Nanobody variants against a Bacillaceae dienelactone hydrolase

The starting design is a nanobody that sits with its CDR3 loop along a strand of dienelactone hydrolase from Bacillaceae. All structures and outcomes described here are computed, not measured.

Target sequence: MNNCEVQNTTILVIHEIYGINNHIKDICNNLKESGFTVICPNLLGKTENFCYEDENKAYRHFVDMIGFEFAADQIITLAKELRSSSSNFYILGFSIGATIAWLCSKYNRLFDGVIGFYGSRIRDYLEVIPQCETLLFFPMKEKSFDPDIIINKLNTKNMTQIIQVEGVHGFTDQSTPYYDQASSEYCYQEMFDFILKQNHKKRNKRKLNNQS

Starting nanobody: QVQLVESGGGSVQAGGSLRLSCAASGSTSYILDMGWFRQAPGKEREGVAALNKVLRYQYYANSVKGRFTVSLDNAKNTVYLQMNSLKPEDTALYYCAASTIGIGDTLDESDFDYWGQGTQVTVSA

Structure prediction before any mutation:
């Protein structure tokens, strides 16, 4: 059963360091089955996807050959082309993709919302001031840092909502031992509620403007 | 809704050339990748070549590298498949496909959302 607000909603999905693998494909397909228009650019270009066993190589390749700020600039260019075709427009990122989505939140009137899962490198870009509602999911534990530190700093930001759940980095990925079904399902439900809430607010804002 | 229309198929003798065209119309702003698949009689459909519309990366099946070239006329949203040095094993129904999800390093038909009707290519010995 498709909701009209869902059918008029585009989600720009930003993948992890491994590329567009089965985890990302499953996310995109599930969102399509829910009625969203889904777009997922390949940030690796001609570079082959990385296996999970090559995590360090994948991360070094992203940092050294692509970079967070360059990737964000590419995403913004694409998003500007898509904005005019989309009634409701969201960006959704995982891991490095969440940090890229966070970087994109600073642009006014581009996205209706920003959603990020376990964006550990957001801690390097705390100067960003979001210009749209932003929902960030963090696990209780991260390998390289204490999430509570970043959460405390992010809680001072306008338009930023933080949800912390049981698990570790990658808790949404069914193909790894890090998968946490309860946390993953909870976060996706919170994300859907967030999208519907923002879509409702936007519709009401248009209604008030038309009455003036 | 995206519509894909193929043209340029036909019959040719081995060693010859053909150029296939695929024009996309409708909501084309969402398309990131366009490509070609083929299905020979009695075989599974397989990926042939694809091109990323935004970043202009190209992907080829090993069986066609060096012989086939995919290209894009961005203004017309039209992808081409130039097929040179054709062999009888290239005989197949060729499909145009488009995706809103960027392809990785493989040509997986499950990644493509939109499909044309197909155009026949026949290569005689």
């Amino acid at each position: 059963m498709n909701n009209c607000e869902v059918q008029n909603t585009t989600i720009l999905v930003i993948h992890e360091i491994y590329g567009i693998n089965n985890h990302i494909k499953d996310i995109c397909n599930n969102l399509k089955e829910s009625g969203f228009t889904v777009i997922c650019p390949n940030l690796l270009g001609k570079t082959e996807n990385f296996c999970y066993e090559d995590e360090n190589k994948a991360y070094r390749h992203f940092v050294d050959m692509i970079g967070f700020e360059f990737a964000a600039d590419q995403i913004i260019t694409l998003a500007k082309e898509l904005r005019s075709s989309s009634s409701n427009f969201y960006i959704l990122g995982f891991s490095i993709g969440a940090t890229i989505a966070w970087l994109c939140s600073k642009y006014n009137r581009l996205f209706d919302g920003v959603i990020g899962f376990y964006g550990s490198r957001i801690r390097d870009y705390l100067e960003v001031i979001p210009q749209c509602e932003t929902l960030l999911f963090f696990p209780m534990k991260e390998k390289s840092f204490d999430p509570d530190i970043i959460i405390n700093k992010l809680n001072t930001k306008n338009m930023t909502q933080i949800i912390q759940v049981e698990g570790v980095h990658g808790f949404t990925d069914q193909s790894t031992p890090y998968y946490d079904q309860a946390s993953s399902e909870y976060c996706y439900q919170e994300m859907f509620d967030f999208i519907l809430k923002q879509n409702h607010k936007k519709r009401n804002k248009r209604k008030l403007n038309n009455q003036s | 809704q995206v519509q894909l229309v193929e043209s340029g198929g036909g019959s040719v003798q081995a060693g010859g050339s053909l150029r296939l065209s695929c024009a996309a119309s409708g909501s084309t702003s969402y398309i990131l990748d366009m490509g070609w698949f083929r299905q020979a009689p009695g075989k599974e459909r397989e990926g042939v070549a694809a091109l990323n519309k935004v970043l202009r990366y190209q992907y080829y099946a090993n069986s066609v590298k060096g012989r086939f070239t995919v290209s894009l006329d961005n203004a017309k949203n039209t992808v081409y498949l130039q097929m040179n040095s054709l062999k009888p094993e290239d005989t197949a129904l060729y499909y145009c496909a488009a995706s809103t999800i960027g392809i990785g390093d493989t040509l997986d038909e499950s990644d493509f959302d939109y499909w044309g009707q197909g155009t026949q290519v026949t290569v005689s010995a």

Numbering runs sequentially along each chain, not by an antibody scheme. In CDR3, Thr100, Gly102 and Ile103 form hydrogen bonds along the target's Val38, Cys40 and Asn42, while Ile101 nestles against its Ile20, Cys28, Lys32 and Cys40. The binder's Asp111 and Asp113 pair with target lysines. CDR1 covers a largely hydrophobic patch around target Ile39, and CDR2 meets the target loop at Gly45 and Lys46. Each variant is built on the baseline, meaning the best design so far, and compared with it.

Problem: What does Y57R do in CDR2?

Solution: It comes out behind in the prediction. Binder Tyr57 rests against target Gly45 and Lys46, whereas arginine hydrogen-bonds to the Gly45 backbone and still lies against Lys46. The new bond may not repay losing the ring and placing a positive charge beside a lysine.

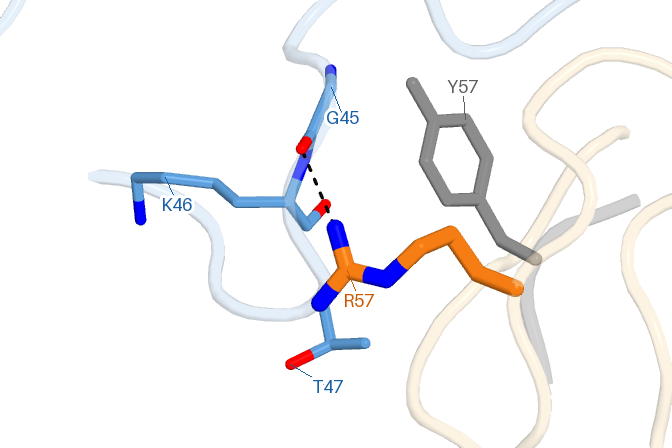
Y57R near target Gly45, Lys46 and Thr47, with the old side chain gray, the new one orange and target residues blue. These views use one predicted model apiece and draw its polar contacts as dashes; the discussion ignores those that don't recur across predictions.

Problem: How does Y57N+I101D fare?

Solution: The prediction puts it far behind. No reliable pose emerges, so the new contacts are unknown. Aspartate is plausibly a poor match for the mostly nonpolar site that binder Ile101 fills, but the Tyr57 ring is lost too, and the effects cannot be separated.

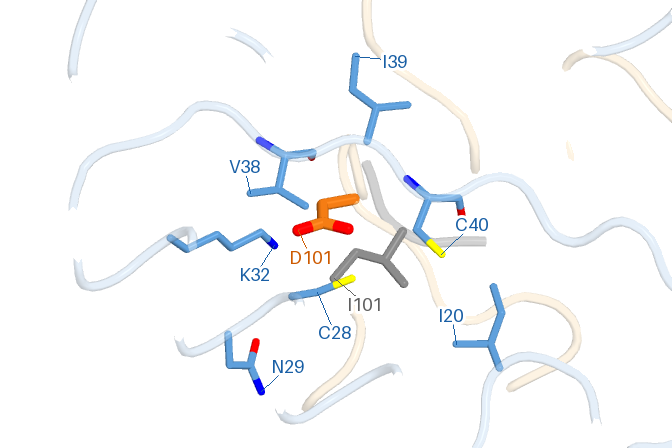
I101D laid onto the earlier design's pose, among target Ile20, Cys28, Lys32 and Cys40.

Problem: What happens with L32F+I101N?

Solution: This variant comes out far behind in the prediction and cannot be placed with confidence. In the baseline, binder Leu32 in CDR1 fits against target Ile39, Pro41 and Leu78. Phenylalanine might crowd that spot, and a polar asparagine might fill the Ile101 site poorly; either could be responsible.

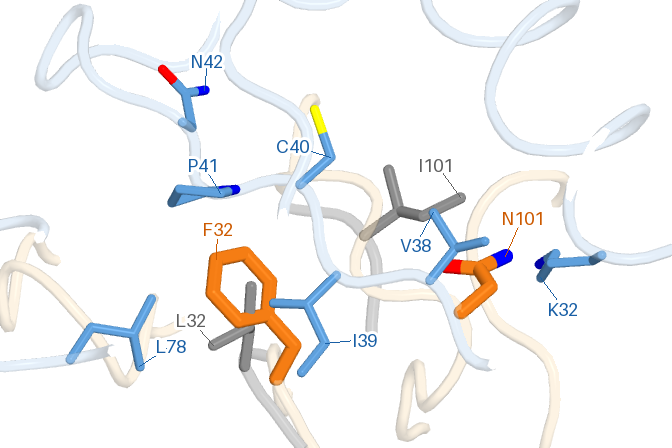
L32F+I101N with target Lys32, Ile39, Cys40, Pro41 and Leu78.

Problem: Where does L32N+L55R land?

Solution: Far behind in the prediction, with its position on the target uncertain. Binder Leu55 in CDR2 only grazes target Asn42 and Gln74 in the baseline, so losing the hydrophobic contacts of Leu32 seems the likelier cause, though arginine may contribute.

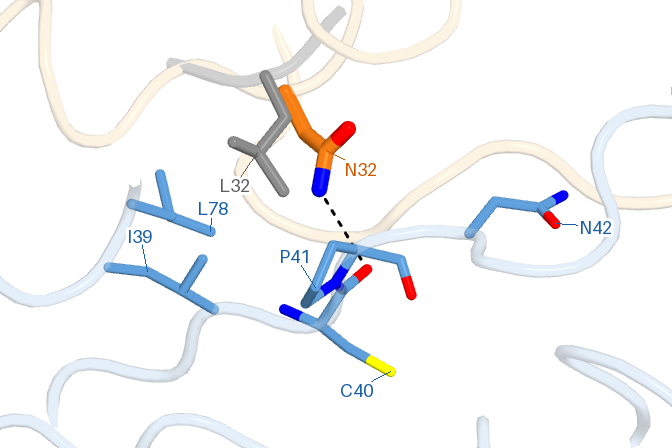
L32N beside target Ile39, Pro41 and Leu78.

Problem: What comes of lengthening two acidic side chains in CDR3 with D111E+D113E?

Solution: The pair comes out ahead in the prediction and enters the baseline. Binder Glu111 keeps the salt bridge to target Lys25, though with less packing, and Glu113 keeps the one to target Lys32. Elsewhere, binder Gln58 gains a backbone hydrogen bond to target Lys46. Glutamate's extra reach may let the charges meet more comfortably.

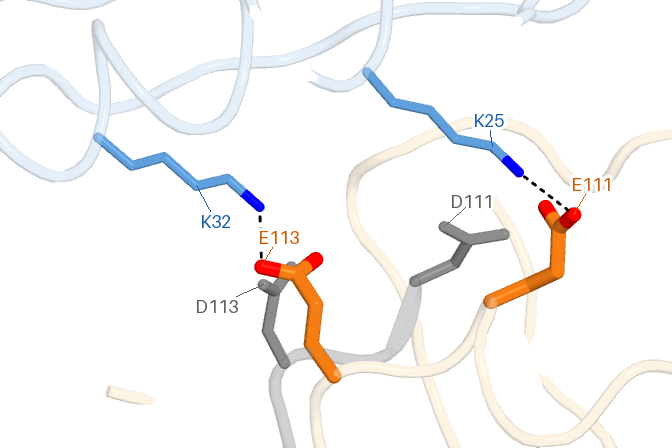
D111E+D113E facing target Lys25 and Lys32.

Problem: How does Y30N+Q58Y compare?

Solution: It falls far behind in the prediction. Binder Tyr30 in CDR1 spreads over target Thr37, Ile39, Leu82 and Ser85 and hydrogen-bonds to Thr10 and the Ser85 backbone; asparagine retains only the Ile39 contact. Binder Tyr58 in CDR2 also loses the bond to target Lys46. Uncovering the patch under the ring probably matters, but neither change is tested alone.

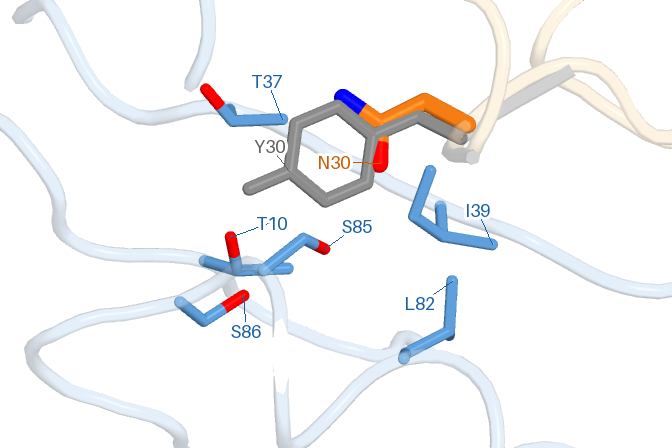
Y30N with target Thr10, Thr37, Ile39, Leu82 and Ser85.

Problem: What is the effect of Y57H+G102A?

Solution: The variant ends up far behind in the prediction, without a dependable pose. Binder Gly102 normally bonds backbone to backbone with target Cys40, and an added methyl group, which offers no hydrogen bond of its own, could sit poorly there. Histidine could also cover target Gly45 and Lys46 less well than tyrosine.

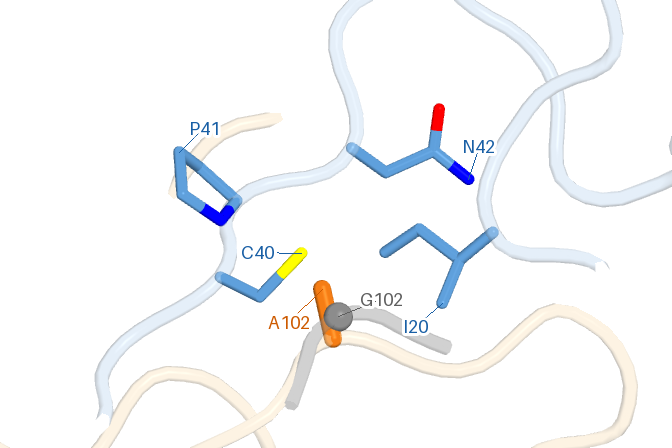
G102A near target Ile20, Cys40, Pro41 and Asn42.

Problem: What follows from L55Y+G104T?

Solution: The prediction places it ahead, and both changes are carried forward. Where binder Leu55 hardly reaches the surface, tyrosine lies against target Leu43 and Gln74, perhaps thanks to its larger ring. Binder Thr104 in CDR3 makes only glancing contacts. Meanwhile, binder Ile101 picks up target Val38, and binder Tyr59 loses its hydrogen bond to target Gly45.

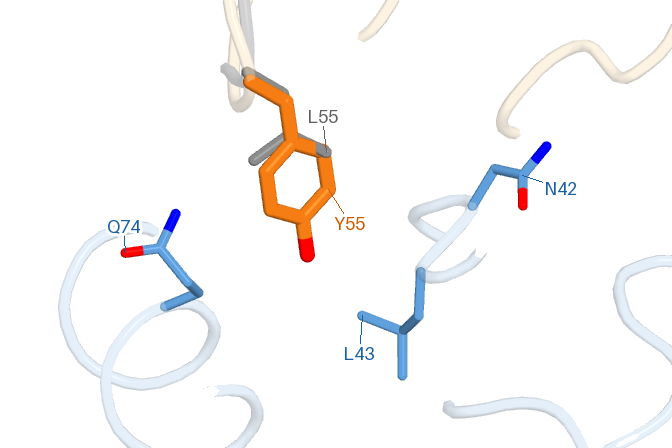
L55Y beside target Asn42, Leu43 and Gln74.

Problem: How does M34V+T104G turn out?

Solution: It comes out about level in the prediction, so the baseline stays. Neither methionine nor valine at binder position 34 in CDR1 has a lasting target contact, and the restored Gly104 merely brushes target Asn42. This suggests that Tyr55 supplies most of the preceding gain, unless the two changes here offset each other.

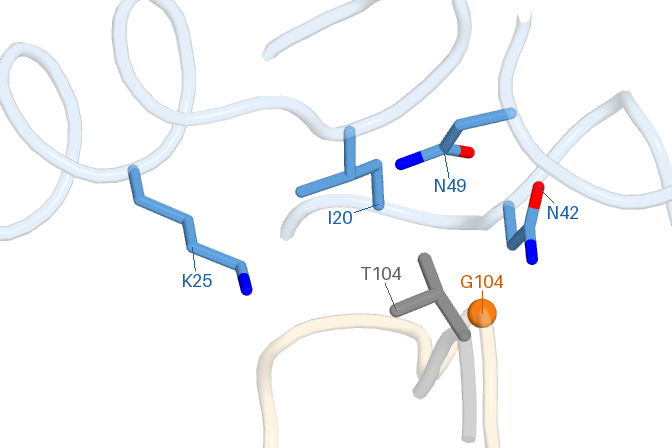
T104G near target Ile20, Lys25, Asn42 and Asn49.

Problem: What does the reversion E113D do?

Solution: It comes out behind in the prediction. Both acids form a salt bridge with target Lys32, but contacts shift elsewhere: binder Tyr57 gains target Asn42 and Thr47, while binder Tyr30 loses its bond to target Thr10 and binder Tyr59 leaves target Lys46. This single change supports glutamate at 113, possibly because its length lets the rest of the nanobody sit better.

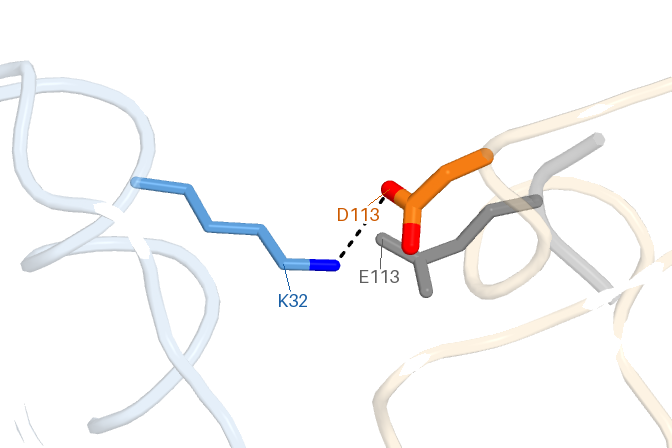
E113D facing target Lys32.

Problem: What results from placing two tyrosines in CDR3 with G102Y+I103Y?

Solution: The prediction leaves this variant far behind, with no trustworthy pose. In the baseline, binder Gly102 and Ile103 use their backbones to hydrogen-bond to target Cys40 and Asn42. Such bonds need a close approach, which two bulky rings might prevent, although the share of each change is unknown.

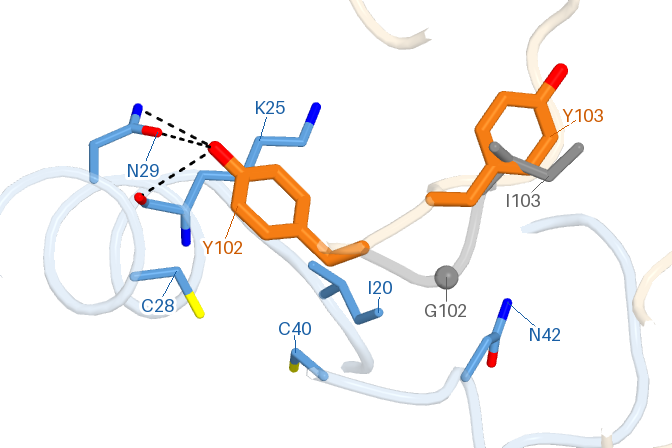
G102Y+I103Y near target Ile20, Lys25, Cys28, Cys40 and Asn42.

Problem: What happens when Y30F removes a hydroxyl group?

Solution: The variant moves ahead in the prediction and becomes the baseline. Hydrogen bonds to target Thr10, Ser86 and the Ser85 backbone disappear, while the ring stays against Thr37, Ile39, Leu82 and Ser85. The ring therefore appears to be the useful part. A hydroxyl must shed water to enter an interface, and its bonds here may not cover that cost.

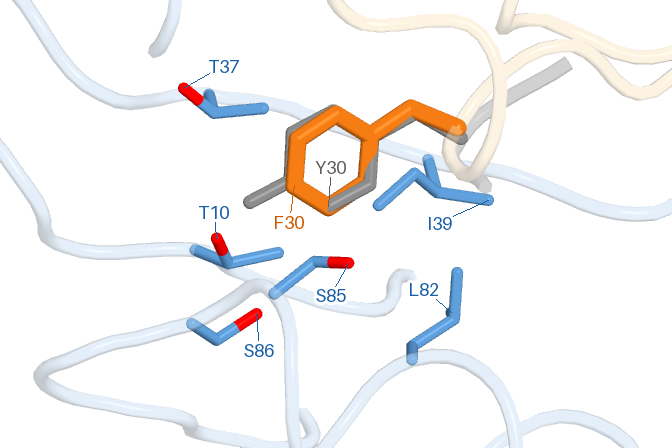
Y30F with target Thr10, Thr37, Ile39, Leu82, Ser85 and Ser86.

Problem: Where does S29K+I103P stand?

Solution: It comes out far behind in the prediction. Binder Ser29 in CDR1 hydrogen-bonds to Ser85 on a target helix, whereas lysine only skims target Glu81, Leu82 and Ser85. Binder Pro103 keeps the backbone bond to target Asn42. Nearby, binder Thr104 settles against target Ile20 and Asn49, and binder Asp105 moves away from the like charge of target Glu48. Those shifts look helpful and do not explain the result. The lost serine bond is one likely cost, and proline's rigidity may add to it in this combination.

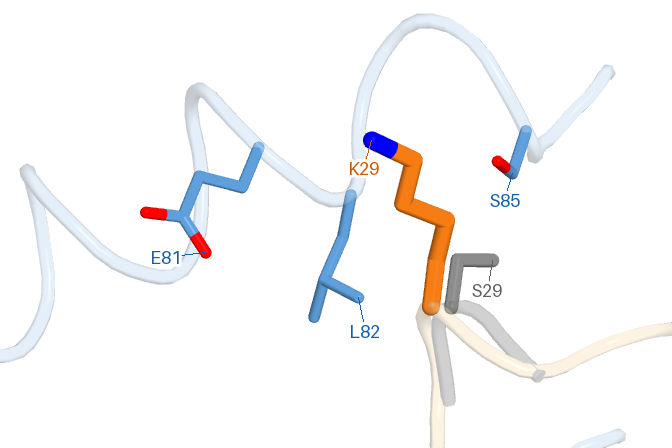
S29K beside target Glu81, Leu82 and Ser85.

Problem: How does S29Y+Q58N do?

Solution: The prediction puts it behind the baseline. Binder Tyr29 leans on target Ser85 but lacks serine's hydrogen bond to it. At binder position 58, glutamine and asparagine both make only faint contact with target Lys46. Binder Thr104 gains target Ile20, and binder Asp105 again leaves target Glu48. With so little altered at 58, the missing bond at 29 is the more plausible cause.

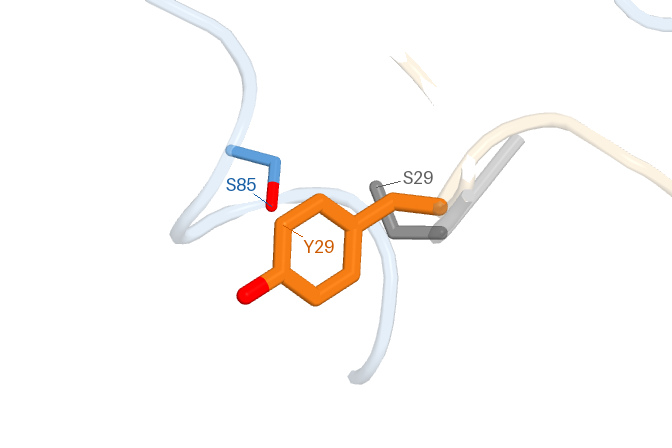
S29Y next to target Ser85.

Problem: What comes of G102S+I103P?

Solution: It finishes about even in the prediction and is not adopted. Binder Ser102 preserves the backbone pairing with target Cys40 and adds contact with Pro41 and Asn42. Binder Pro103 now loses the bond to target Asn42, and binder Ile101 no longer meets target Ile20, so gains and losses may cancel. A small polar side chain apparently can fit at 102. Proline at 103 also seems tolerable here, which casts more suspicion on the lysine in S29K+I103P.

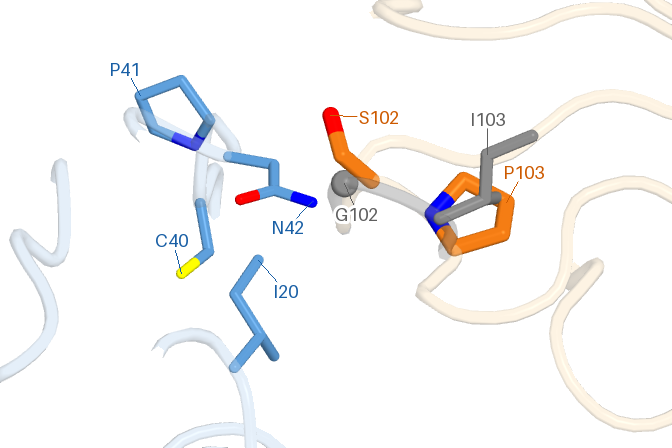
G102S+I103P with target Ile20, Cys40, Pro41 and Asn42.

Problem: What does the combination S29K+G102S do?

Solution: It comes out behind in the prediction. Binder Lys29 again gives up the hydrogen bond to target Ser85 and only brushes the helix. Binder Ser102 keeps its backbone pairing, adds hydrogen bonds to the backbones of target Cys40 and Asn42, and rests against Pro41 and Asn42. Elsewhere, binder Asp105 presses against the similarly charged target Glu48, while binder Tyr55 and Tyr59 lose target Gln74 and Lys46, respectively. Every variant that replaces Ser29 trails, suggesting that its bond matters, though none changes that position alone.

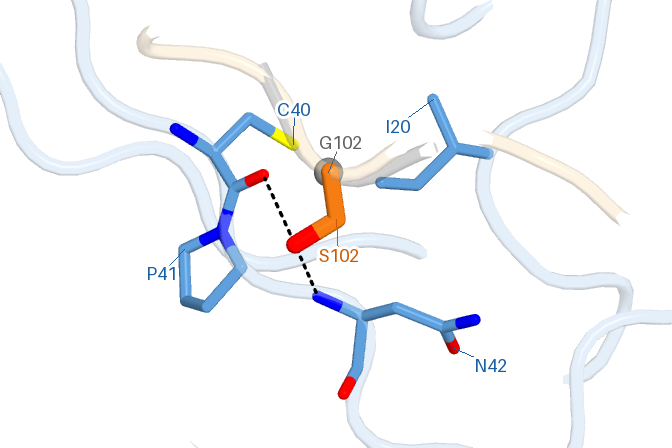
G102S near target Ile20, Cys40, Pro41 and Asn42.

The best design overall carries Y30F+L55Y+G104T+D111E+D113E. It comes out far ahead of the starting design in the prediction, and its interface is modelled with moderate confidence.

Final nanobody: QVQLVESGGGSVQAGGSLRLSCAASGSTSFILDMGWFRQAPGKEREGVAALNKVYRYQYYANSVKGRFTVSLDNAKNTVYLQMNSLKPEDTALYYCAASTIGITDTLDESEFEYWGQGTQVTVSA

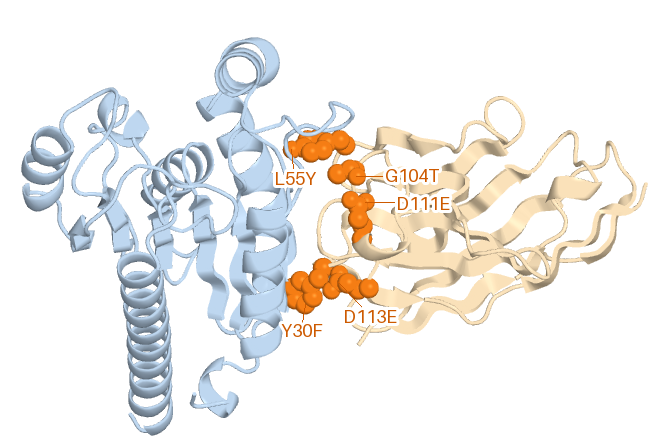
The whole final complex, with the target pale blue, the binder pale orange and the side chains that differ from the start as orange spheres.

Against this target, the predictions favor a CDR3 whose positions 100 to 103 hydrogen-bond along target Val38, Cys40 and Asn42, with a hydrophobic isoleucine at 101 and glycine, or possibly serine, at 102. They also favor glutamates at binder positions 111 and 113 opposite target Lys25 and Lys32, with the clearer evidence at 113. In CDR1, the preferred set is serine at 29 to bond with target Ser85, plus phenylalanine at 30 and leucine at 32 over the patch around target Ile39. In CDR2, tyrosines appear to suit position 55, near target Gln74, and position 57, against target Gly45 and Lys46. Binder positions 34 and 104 seem to matter little for the residues tried.

The predictions disfavor arginine at binder position 57 and the shorter aspartate at 113. On the less certain evidence of paired changes, they also argue against small polar or charged side chains at 30, 32 and 101, large ones at 29, and aromatic rings at 32, 102 and 103.